# Side-chain preferences of an antibody Fv against an anti-sigma factor antagonist

The target was the anti-sigma B factor antagonist/stage II sporulation protein AA (anti-sigma F factor antagonist) of *Nonomuraea solani*, or possibly one domain of it, with the sequence: MVLDLGGLTFMDSTGLHVLLRVHGDVRRQGSFLHLAAVRDLPARLLQITEVWDALNIHPSTEAAITTLLDTQALIPRPRRLA

The starting antibody Fv had the sequence: VH: QVQLQESGPGLVKPSETLSLTCTVSGYSITSGYRWNWIRQPFGKGLEWMGYINSRGSTNFNPSLKNRVTISRDTSKNQFSLKLSSVTAADTAVYYCARIELVGSLAYWGQGTTVTVSS VL: DIQMTQSPSSLSASVGDRVTITCRASQDIDHFLNWYQQKPGKAPKLLIYYTEFLESGVPSRFSGSGSGTDYTFTISSLQPEDIATYFCQQTGSSTSTFGGGTKLEIK

In silico complex, binder last:
Amino acid sequence: MVLDLGGLTFMDSTGLHVLLRVHGDVRRQGSFLHLAAVRDLPARLLQITEVWDALNIHPSTEAAITTLLDTQALIPRPRRLA
Amino acid sequence: QVQLQESGPGLVKPSETLSLTCTVSGYSITSGYRWNWIRQPFGKGLEWMGYINSRGSTNFNPSLKNRVTISRDTSKNQFSLKLSSVTAADTAVYYCARIELVGSLAYWGQGTTVTVSS
Amino acid sequence: DIQMTQSPSSLSASVGDRVTITCRASQDIDHFLNWYQQKPGKAPKLLIYYTEFLESGVPSRFSGSGSGTDYTFTISSLQPEDIATYFCQQTGSSTSTFGGGTKLEIK
């Protein structure tokens, strides 16, 4: 699962709780949570709560999807449609 | 799989310095997380001693701050504890551990007993 | 420092019983509370992180709840392999502290 947090300028403990819930649910399904475009204040919260290093963090949604496809090795990199 | 293993002398004389090393396999100590020392005196609870993070910054328990040093050897993927001026009260099992989500400690070494005795 | 008061200090229960252990913090820790199981001669094992989330591979009979200063750990149906000492840990400040532990025995 990829979550784009580019529109999120602030995160508090309620947001952290939701994120940890999603993380747990995705892991129980045998998958991983990827975060993209995490802004300064949410990033600071994730770093001080030590969530940052446990999640798959990417600078953009495109970078996250590219990493996911490259990791699968069996899926060729798709061409962009015009 | 991430594994941590403590090593060092099991016997230390009073007033000397206790020195332990944690060897980490399966993950580079410079790639992330905080790398911790925790101790447990016999018949007592757990006491967090301090950590060194992936960038080499340290944080220590204020009750031990003047006596604790934590360092690392990145070429060997090891981090080490020094505790100066030890007394019998420092006799404990010493663990190394990695902090995970929200400060939780999911990966621990098996522990090493250090006895302070003349 | 945030002090953690864990109760009871020891507890005897029968297989199949519901077991409850509590931790109280000296100030609000906003769900930053983890639970550990420790068997004799072994390192602690993480069971629950952030009040309620089970660590991977931990049986569903273990659960946690709470908020503010008051937190509860529960075993819904005690099994023989659950004989251990249990600890809470607060991580709501830069200095982590542990509860005094609860020794759980089968009677």

The site was largely helical and drew on two stretches of the target. One supplied S13, L16, H17, L20, R21, H23, G24 and R27, mixing leucines with polar and basic residues. The other supplied T49, V51, D53 and A54, together with the acidic loop residue E50. Broadly, the light chain faced the first stretch and the heavy chain the second.

Antibody residues are marked heavy-chain or light-chain and are numbered sequentially along each chain. Each variant was made from the best design so far, called the template, and compared with it. All structures and binding effects described here were predicted by computation, and none was measured experimentally.

## 1. Light-chain F32Y + Y49H

Light-chain F32, in CDR-L1, rested against target L16 and T49, while the framework residue light-chain Y49 only grazed target H23. With tyrosine and histidine in their respective places, the variant ranked worse. Its placement on the target was too uncertain for contacts to be read. A hydroxyl may have been unwelcome beside target L16, but either swap could have been responsible.

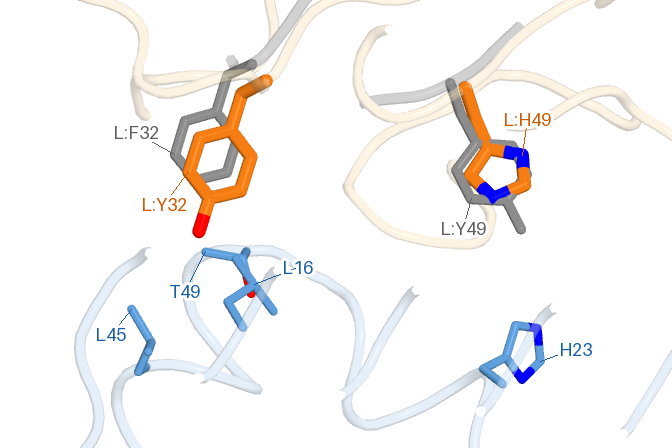
Light-chain F32Y + Y49H overlaid on the template's pose near target L16, H23 and T49, with old side chains gray, new ones orange and target residues blue. Dashes in these pictures mark polar contacts in a single prediction; the text counts only contacts that most of the models share.

## 2. Heavy-chain L101F + light-chain F53I

This variant put an aromatic ring at heavy-chain L101, which touched target H23, V51 and A54, and removed one at light-chain F53, which lay against target H17, L20 and R21. Computed binding went down, and no reliable complex emerged. Both positions remained hydrophobic, which suggested that size or shape mattered at one or both.

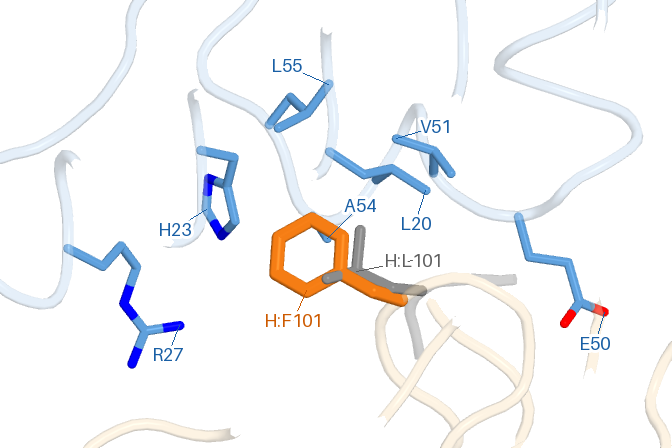
Heavy-chain L101F among target residues including L20, H23, V51 and A54.

## 3. Heavy-chain V102Y

Heavy-chain V102, in CDR-H3, formed a backbone-to-backbone hydrogen bond with target T49. Swapping it alone for tyrosine lowered computed binding and left the binding geometry unresolved. Tyrosine has the same backbone groups, so its much larger side chain probably kept the loop from settling against the target.

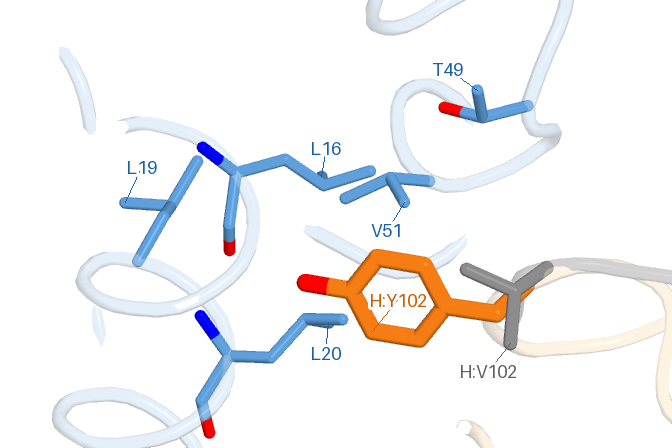
Heavy-chain V102Y overlaid on the template's pose, with target L16, L19, L20, T49 and V51.

## 4. Heavy-chain Y33S + light-chain F53N

Small polar residues replaced two aromatic ones. Heavy-chain Y33, in CDR-H1, had hydrogen-bonded to target D53 and leaned on D53 and A54, and light-chain F53 had covered target H17, L20 and R21. The variant ranked below the template and had no dependable pose. Lost packing surface was a plausible cause, although the share of each ring was unknown.

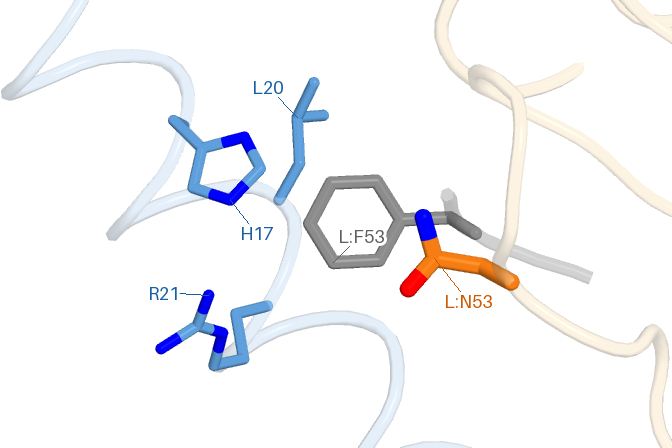
Light-chain F53N beside target H17, L20 and R21.

## 5. Heavy-chain S104G + light-chain S93D

Neither heavy-chain S104 in CDR-H3 nor light-chain S93 in CDR-L3 touched the target consistently. When they became glycine and aspartate, computed binding fell and the Fv could no longer be placed with confidence. The contacts did not explain this result, though glycine may have made CDR-H3 too flexible.

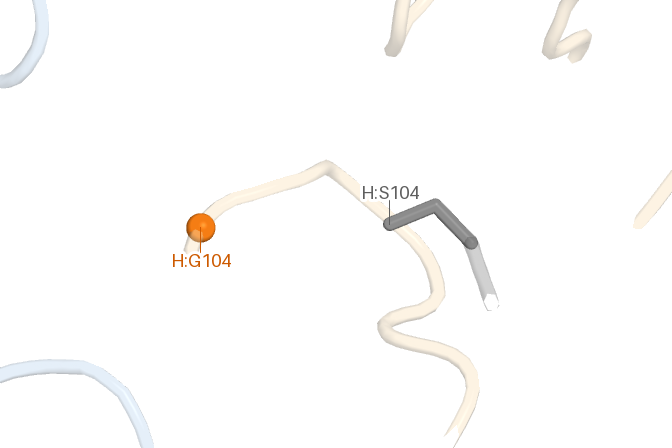
Heavy-chain S104G overlaid on the template's pose, with no target residue near enough to be drawn.

## 6. Heavy-chain G32Y + light-chain Y50F

Heavy-chain G32, which just brushed target D53, gained a tyrosine side chain. Light-chain Y50, which sat against target L16, H17 and L20, lost its hydroxyl. The pair ranked worse and gave no trustworthy arrangement of the complex. The hydroxyl may have been useful, or CDR-H1 may have lacked room for a ring in place of glycine.

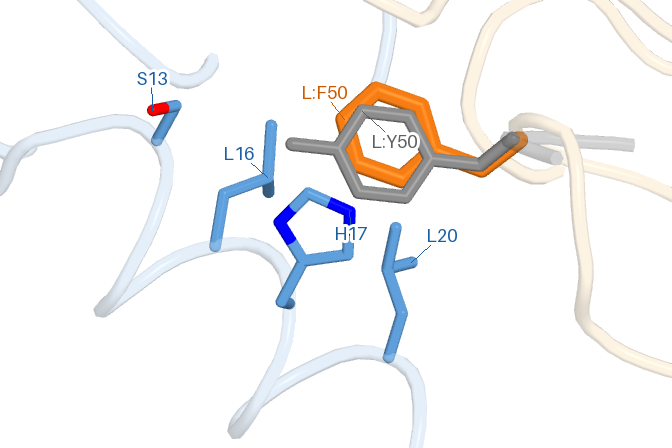
Light-chain Y50F with target S13, L16, H17 and L20.

## 7. Heavy-chain V102I + light-chain Y50N

Here heavy-chain V102, bonded through its backbone to target T49, grew by one carbon, and asparagine replaced the light-chain Y50 ring that met target L16, H17 and L20. Computed binding dropped, and the new contacts could not be established. Asparagine would be expected to cover the two leucines poorly, but a cost from the isoleucine could not be excluded.

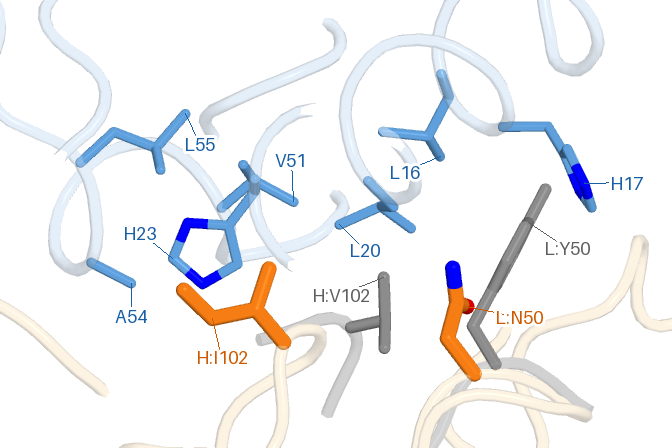
Heavy-chain V102I + light-chain Y50N overlaid on the template's pose near target L16, H17, L20 and V51.

## 8. Heavy-chain L101K

A single swap put lysine at heavy-chain L101, whose leucine nestled against target H23, V51 and A54. The result ranked worse, so the starting design remained the template. No clear pose was obtained, but the likely penalty was that of drawing a charged amine out of water onto a largely nonpolar patch.

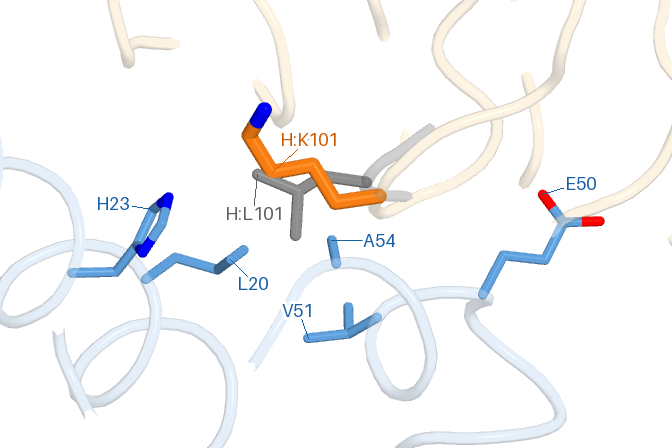
Heavy-chain L101K with target L20, H23, E50, V51 and A54.

## 9. Heavy-chain L101I + S104A

The same leucine, in contact with target H23, V51 and A54, became isoleucine, while heavy-chain S104, with no lasting target contact, became alanine. Computed binding went up, and this variant became the template.

Heavy-chain I101 kept the contacts with target V51 and A54 and reached L20 in place of H23. Its neighbour, heavy-chain V102, also came to touch target L20, and its backbone hydrogen bond moved from target T49 to E50. Heavy-chain A104 still had no steady partner on the target. Isoleucine, which branches closer to the backbone than leucine, may have seated the loop better, although alanine could also have helped by influencing the loop's shape.

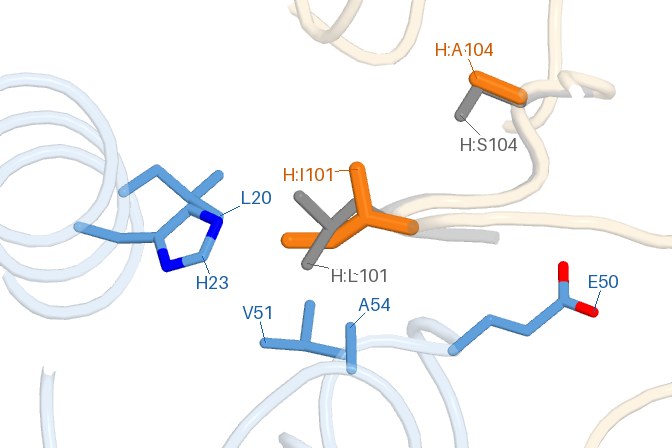
Heavy-chain L101I + S104A with target L20, H23, E50, V51 and A54.

## 10. Heavy-chain R34N

Heavy-chain R34 lay against target E50 and formed a salt bridge with it. With asparagine there, the design ranked better, and the swap was carried forward. A hydrogen bond from heavy-chain N34 to the same glutamate replaced the salt bridge. The short, neutral amide perhaps satisfied the carboxylate with less crowding or a lower cost of shedding water, a reminder that an existing ion pair need not be the best use of a position.

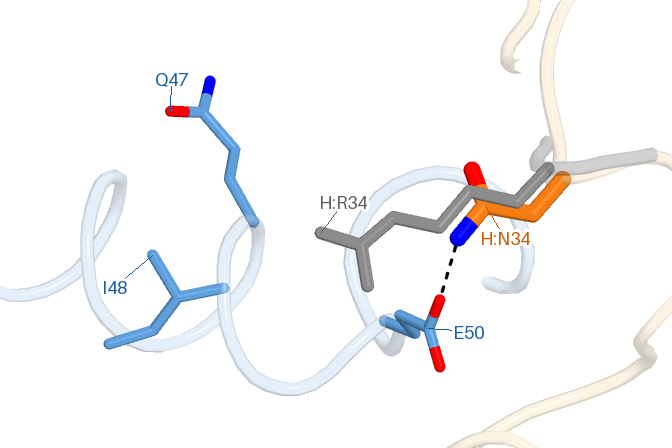
Heavy-chain R34N near target Q47, I48 and E50.

## 11. Heavy-chain Y51K + E100W

Lysine replaced heavy-chain Y51 in CDR-H2, which scarcely reached target E50, and tryptophan replaced heavy-chain E100, which only skimmed target R27 and A54. Together they raised computed binding, and both entered the template.

Heavy-chain K51 formed a salt bridge with target E50, restoring a positive partner from a different position, and heavy-chain W100 lay against target H23 and R27. The light chain gave up some contact: its Y50 left target L16, its F53 left target H17, and its E52 lost a hydrogen bond to that histidine. The new ion pair and the broad indole surface apparently outweighed these losses, but their contributions were not separated.

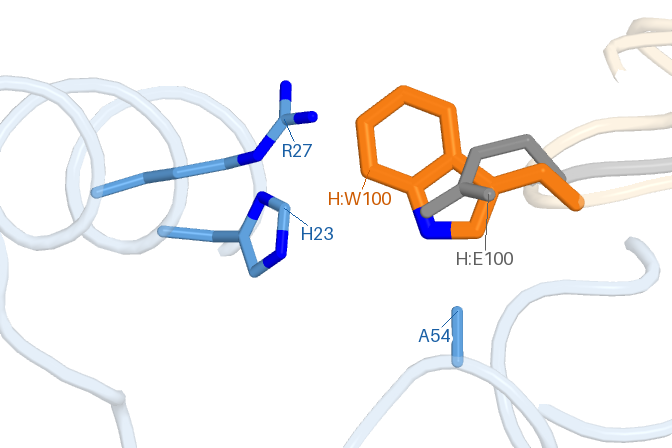
Heavy-chain E100W beside target H23, R27 and A54.

## 12. Heavy-chain I99L + light-chain H31K

Heavy-chain I99, which pressed against target E50, became leucine, and light-chain H31, which rested on target H17, became lysine. This combination ranked worse and was not kept. The leucine still met target E50, whereas the lysine made only marginal contact with target H17. That thinner contact offered the more visible explanation, though altered branching at heavy-chain 99 might also have mattered.

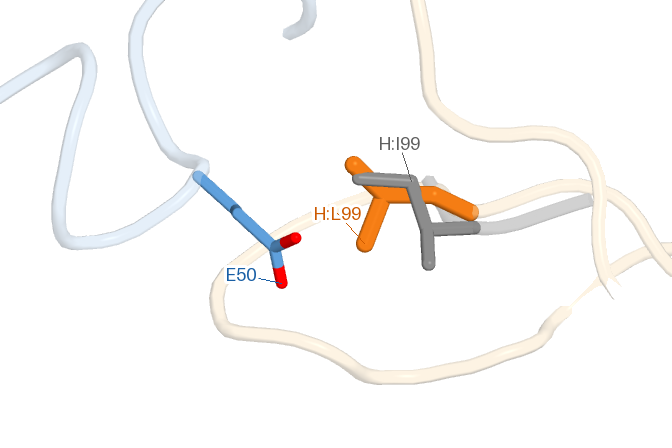
Heavy-chain I99L beside target E50.

## 13. Heavy-chain Y33I + G103P

Heavy-chain Y33 engaged target D53 through packing and hydrogen bonds, and the backbone of heavy-chain G103 hydrogen-bonded to target E50. With isoleucine and proline at these positions, computed binding fell sharply, and no convincing pose remained. Proline lacks a backbone amide hydrogen and cannot adopt many conformations open to glycine, so it may have broken the bond and distorted CDR-H3. Removing the tyrosine could have added to the damage.

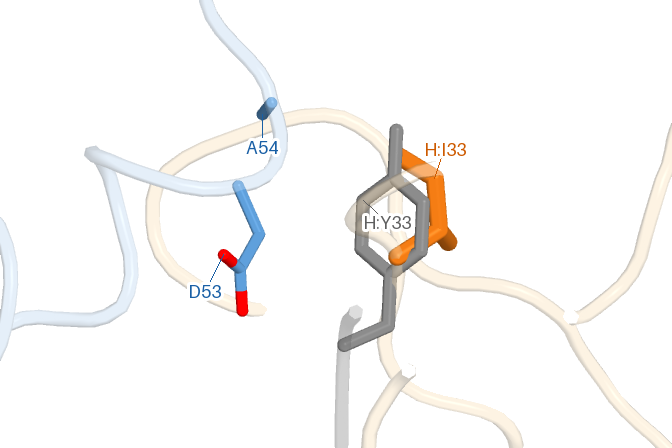
Heavy-chain Y33I with target D53 and A54.

## 14. Heavy-chain K51Y + light-chain E52D

This variant returned heavy-chain K51, salt-bridged to target E50, to tyrosine, and shortened light-chain E52, salt-bridged to target R21, to aspartate. It ranked worse than the template, which was retained. The tyrosine hardly reached target E50, and the aspartate found no consistent partner, presumably because it was one methylene too short. The loss of one or both ion pairs probably accounted for the decline.

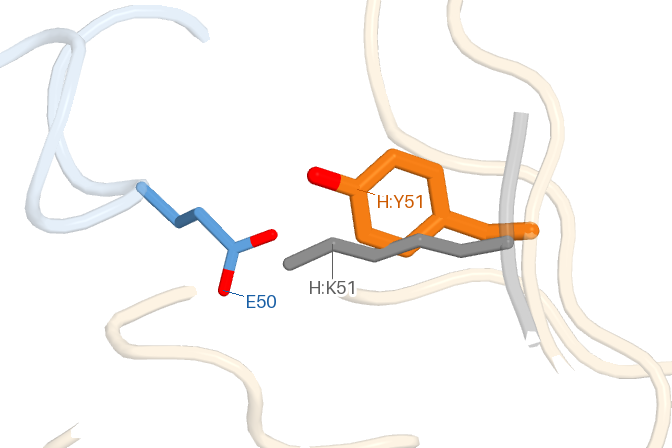
Heavy-chain K51Y beside target E50.

## 15. Light-chain Y50L

In the template, light-chain Y50 spanned target H17 and L20. Computed binding went down when leucine alone was swapped in. The new side chain kept the contact with target L20 but lost H17, suggesting that hydrophobicity was not enough and that the reach or flat face of tyrosine mattered.

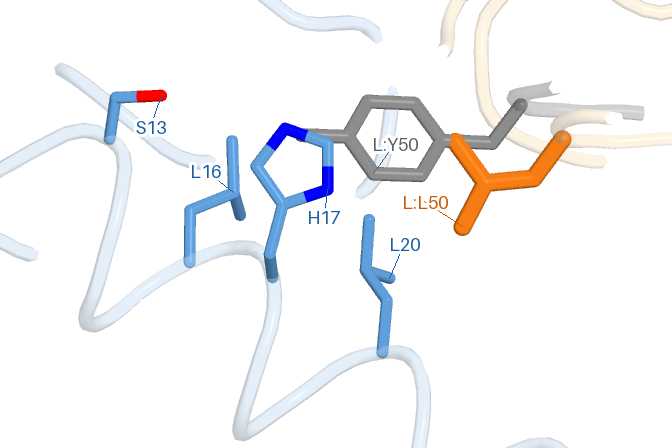
Light-chain Y50L with target S13, L16, H17 and L20.

## The final design and the preferences of the site

The best design was variant 11, which carried heavy-chain R34N + Y51K + E100W + L101I + S104A and an unchanged light chain. It ranked far better than the start, and its interface was predicted with confidence.

Its sequence was: VH: QVQLQESGPGLVKPSETLSLTCTVSGYSITSGYNWNWIRQPFGKGLEWMGKINSRGSTNFNPSLKNRVTISRDTSKNQFSLKLSSVTAADTAVYYCARIWIVGALAYWGQGTTVTVSS VL: DIQMTQSPSSLSASVGDRVTITCRASQDIDHFLNWYQQKPGKAPKLLIYYTEFLESGVPSRFSGSGSGTDYTFTISSLQPEDIATYFCQQTGSSTSTFGGGTKLEIK

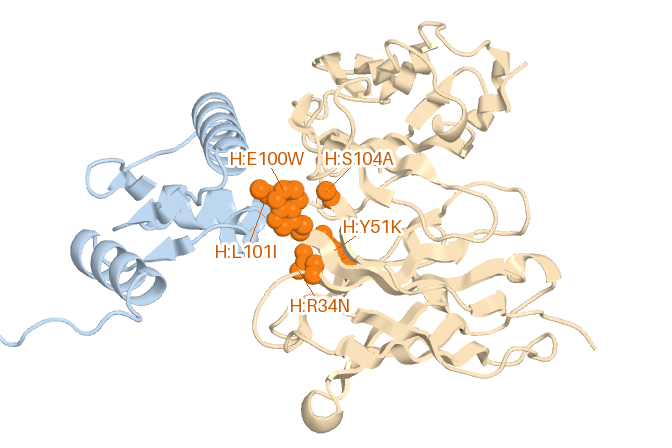
The whole final complex, with the target pale blue, the binder pale orange and side chains that differ from the start as orange spheres.

The predictions favored a heavy chain that surrounded target E50, using a small hydrogen-bonding amide at position 34, a lysine at 51, an isoleucine at 99 and the backbone of positions 102 and 103. Nearby, they favored a branched aliphatic residue at heavy-chain 101 against target L20, V51 and A54, a broad aromatic at heavy-chain 100 against target H23 and R27, and tyrosine at heavy-chain 33 against target D53.

In the light chain, the preferred design kept the rings of H31, F32, Y50 and F53 over the target surface formed by L16, H17, L20, R21 and T49. Light-chain D30 hydrogen-bonded to target S13, and light-chain E52 supplied an acid long enough to reach target R21.

Single swaps gave the clearest guidance on what to avoid, with the predictions disfavoring arginine at heavy-chain 34, lysine at heavy-chain 101, a bulky tyrosine at heavy-chain 102 and leucine at light-chain 50. Less directly, paired swaps argued against removing interface rings, shortening the acid at light-chain 52, or altering the CDR-H3 backbone with proline at heavy-chain 103 or glycine at heavy-chain 104.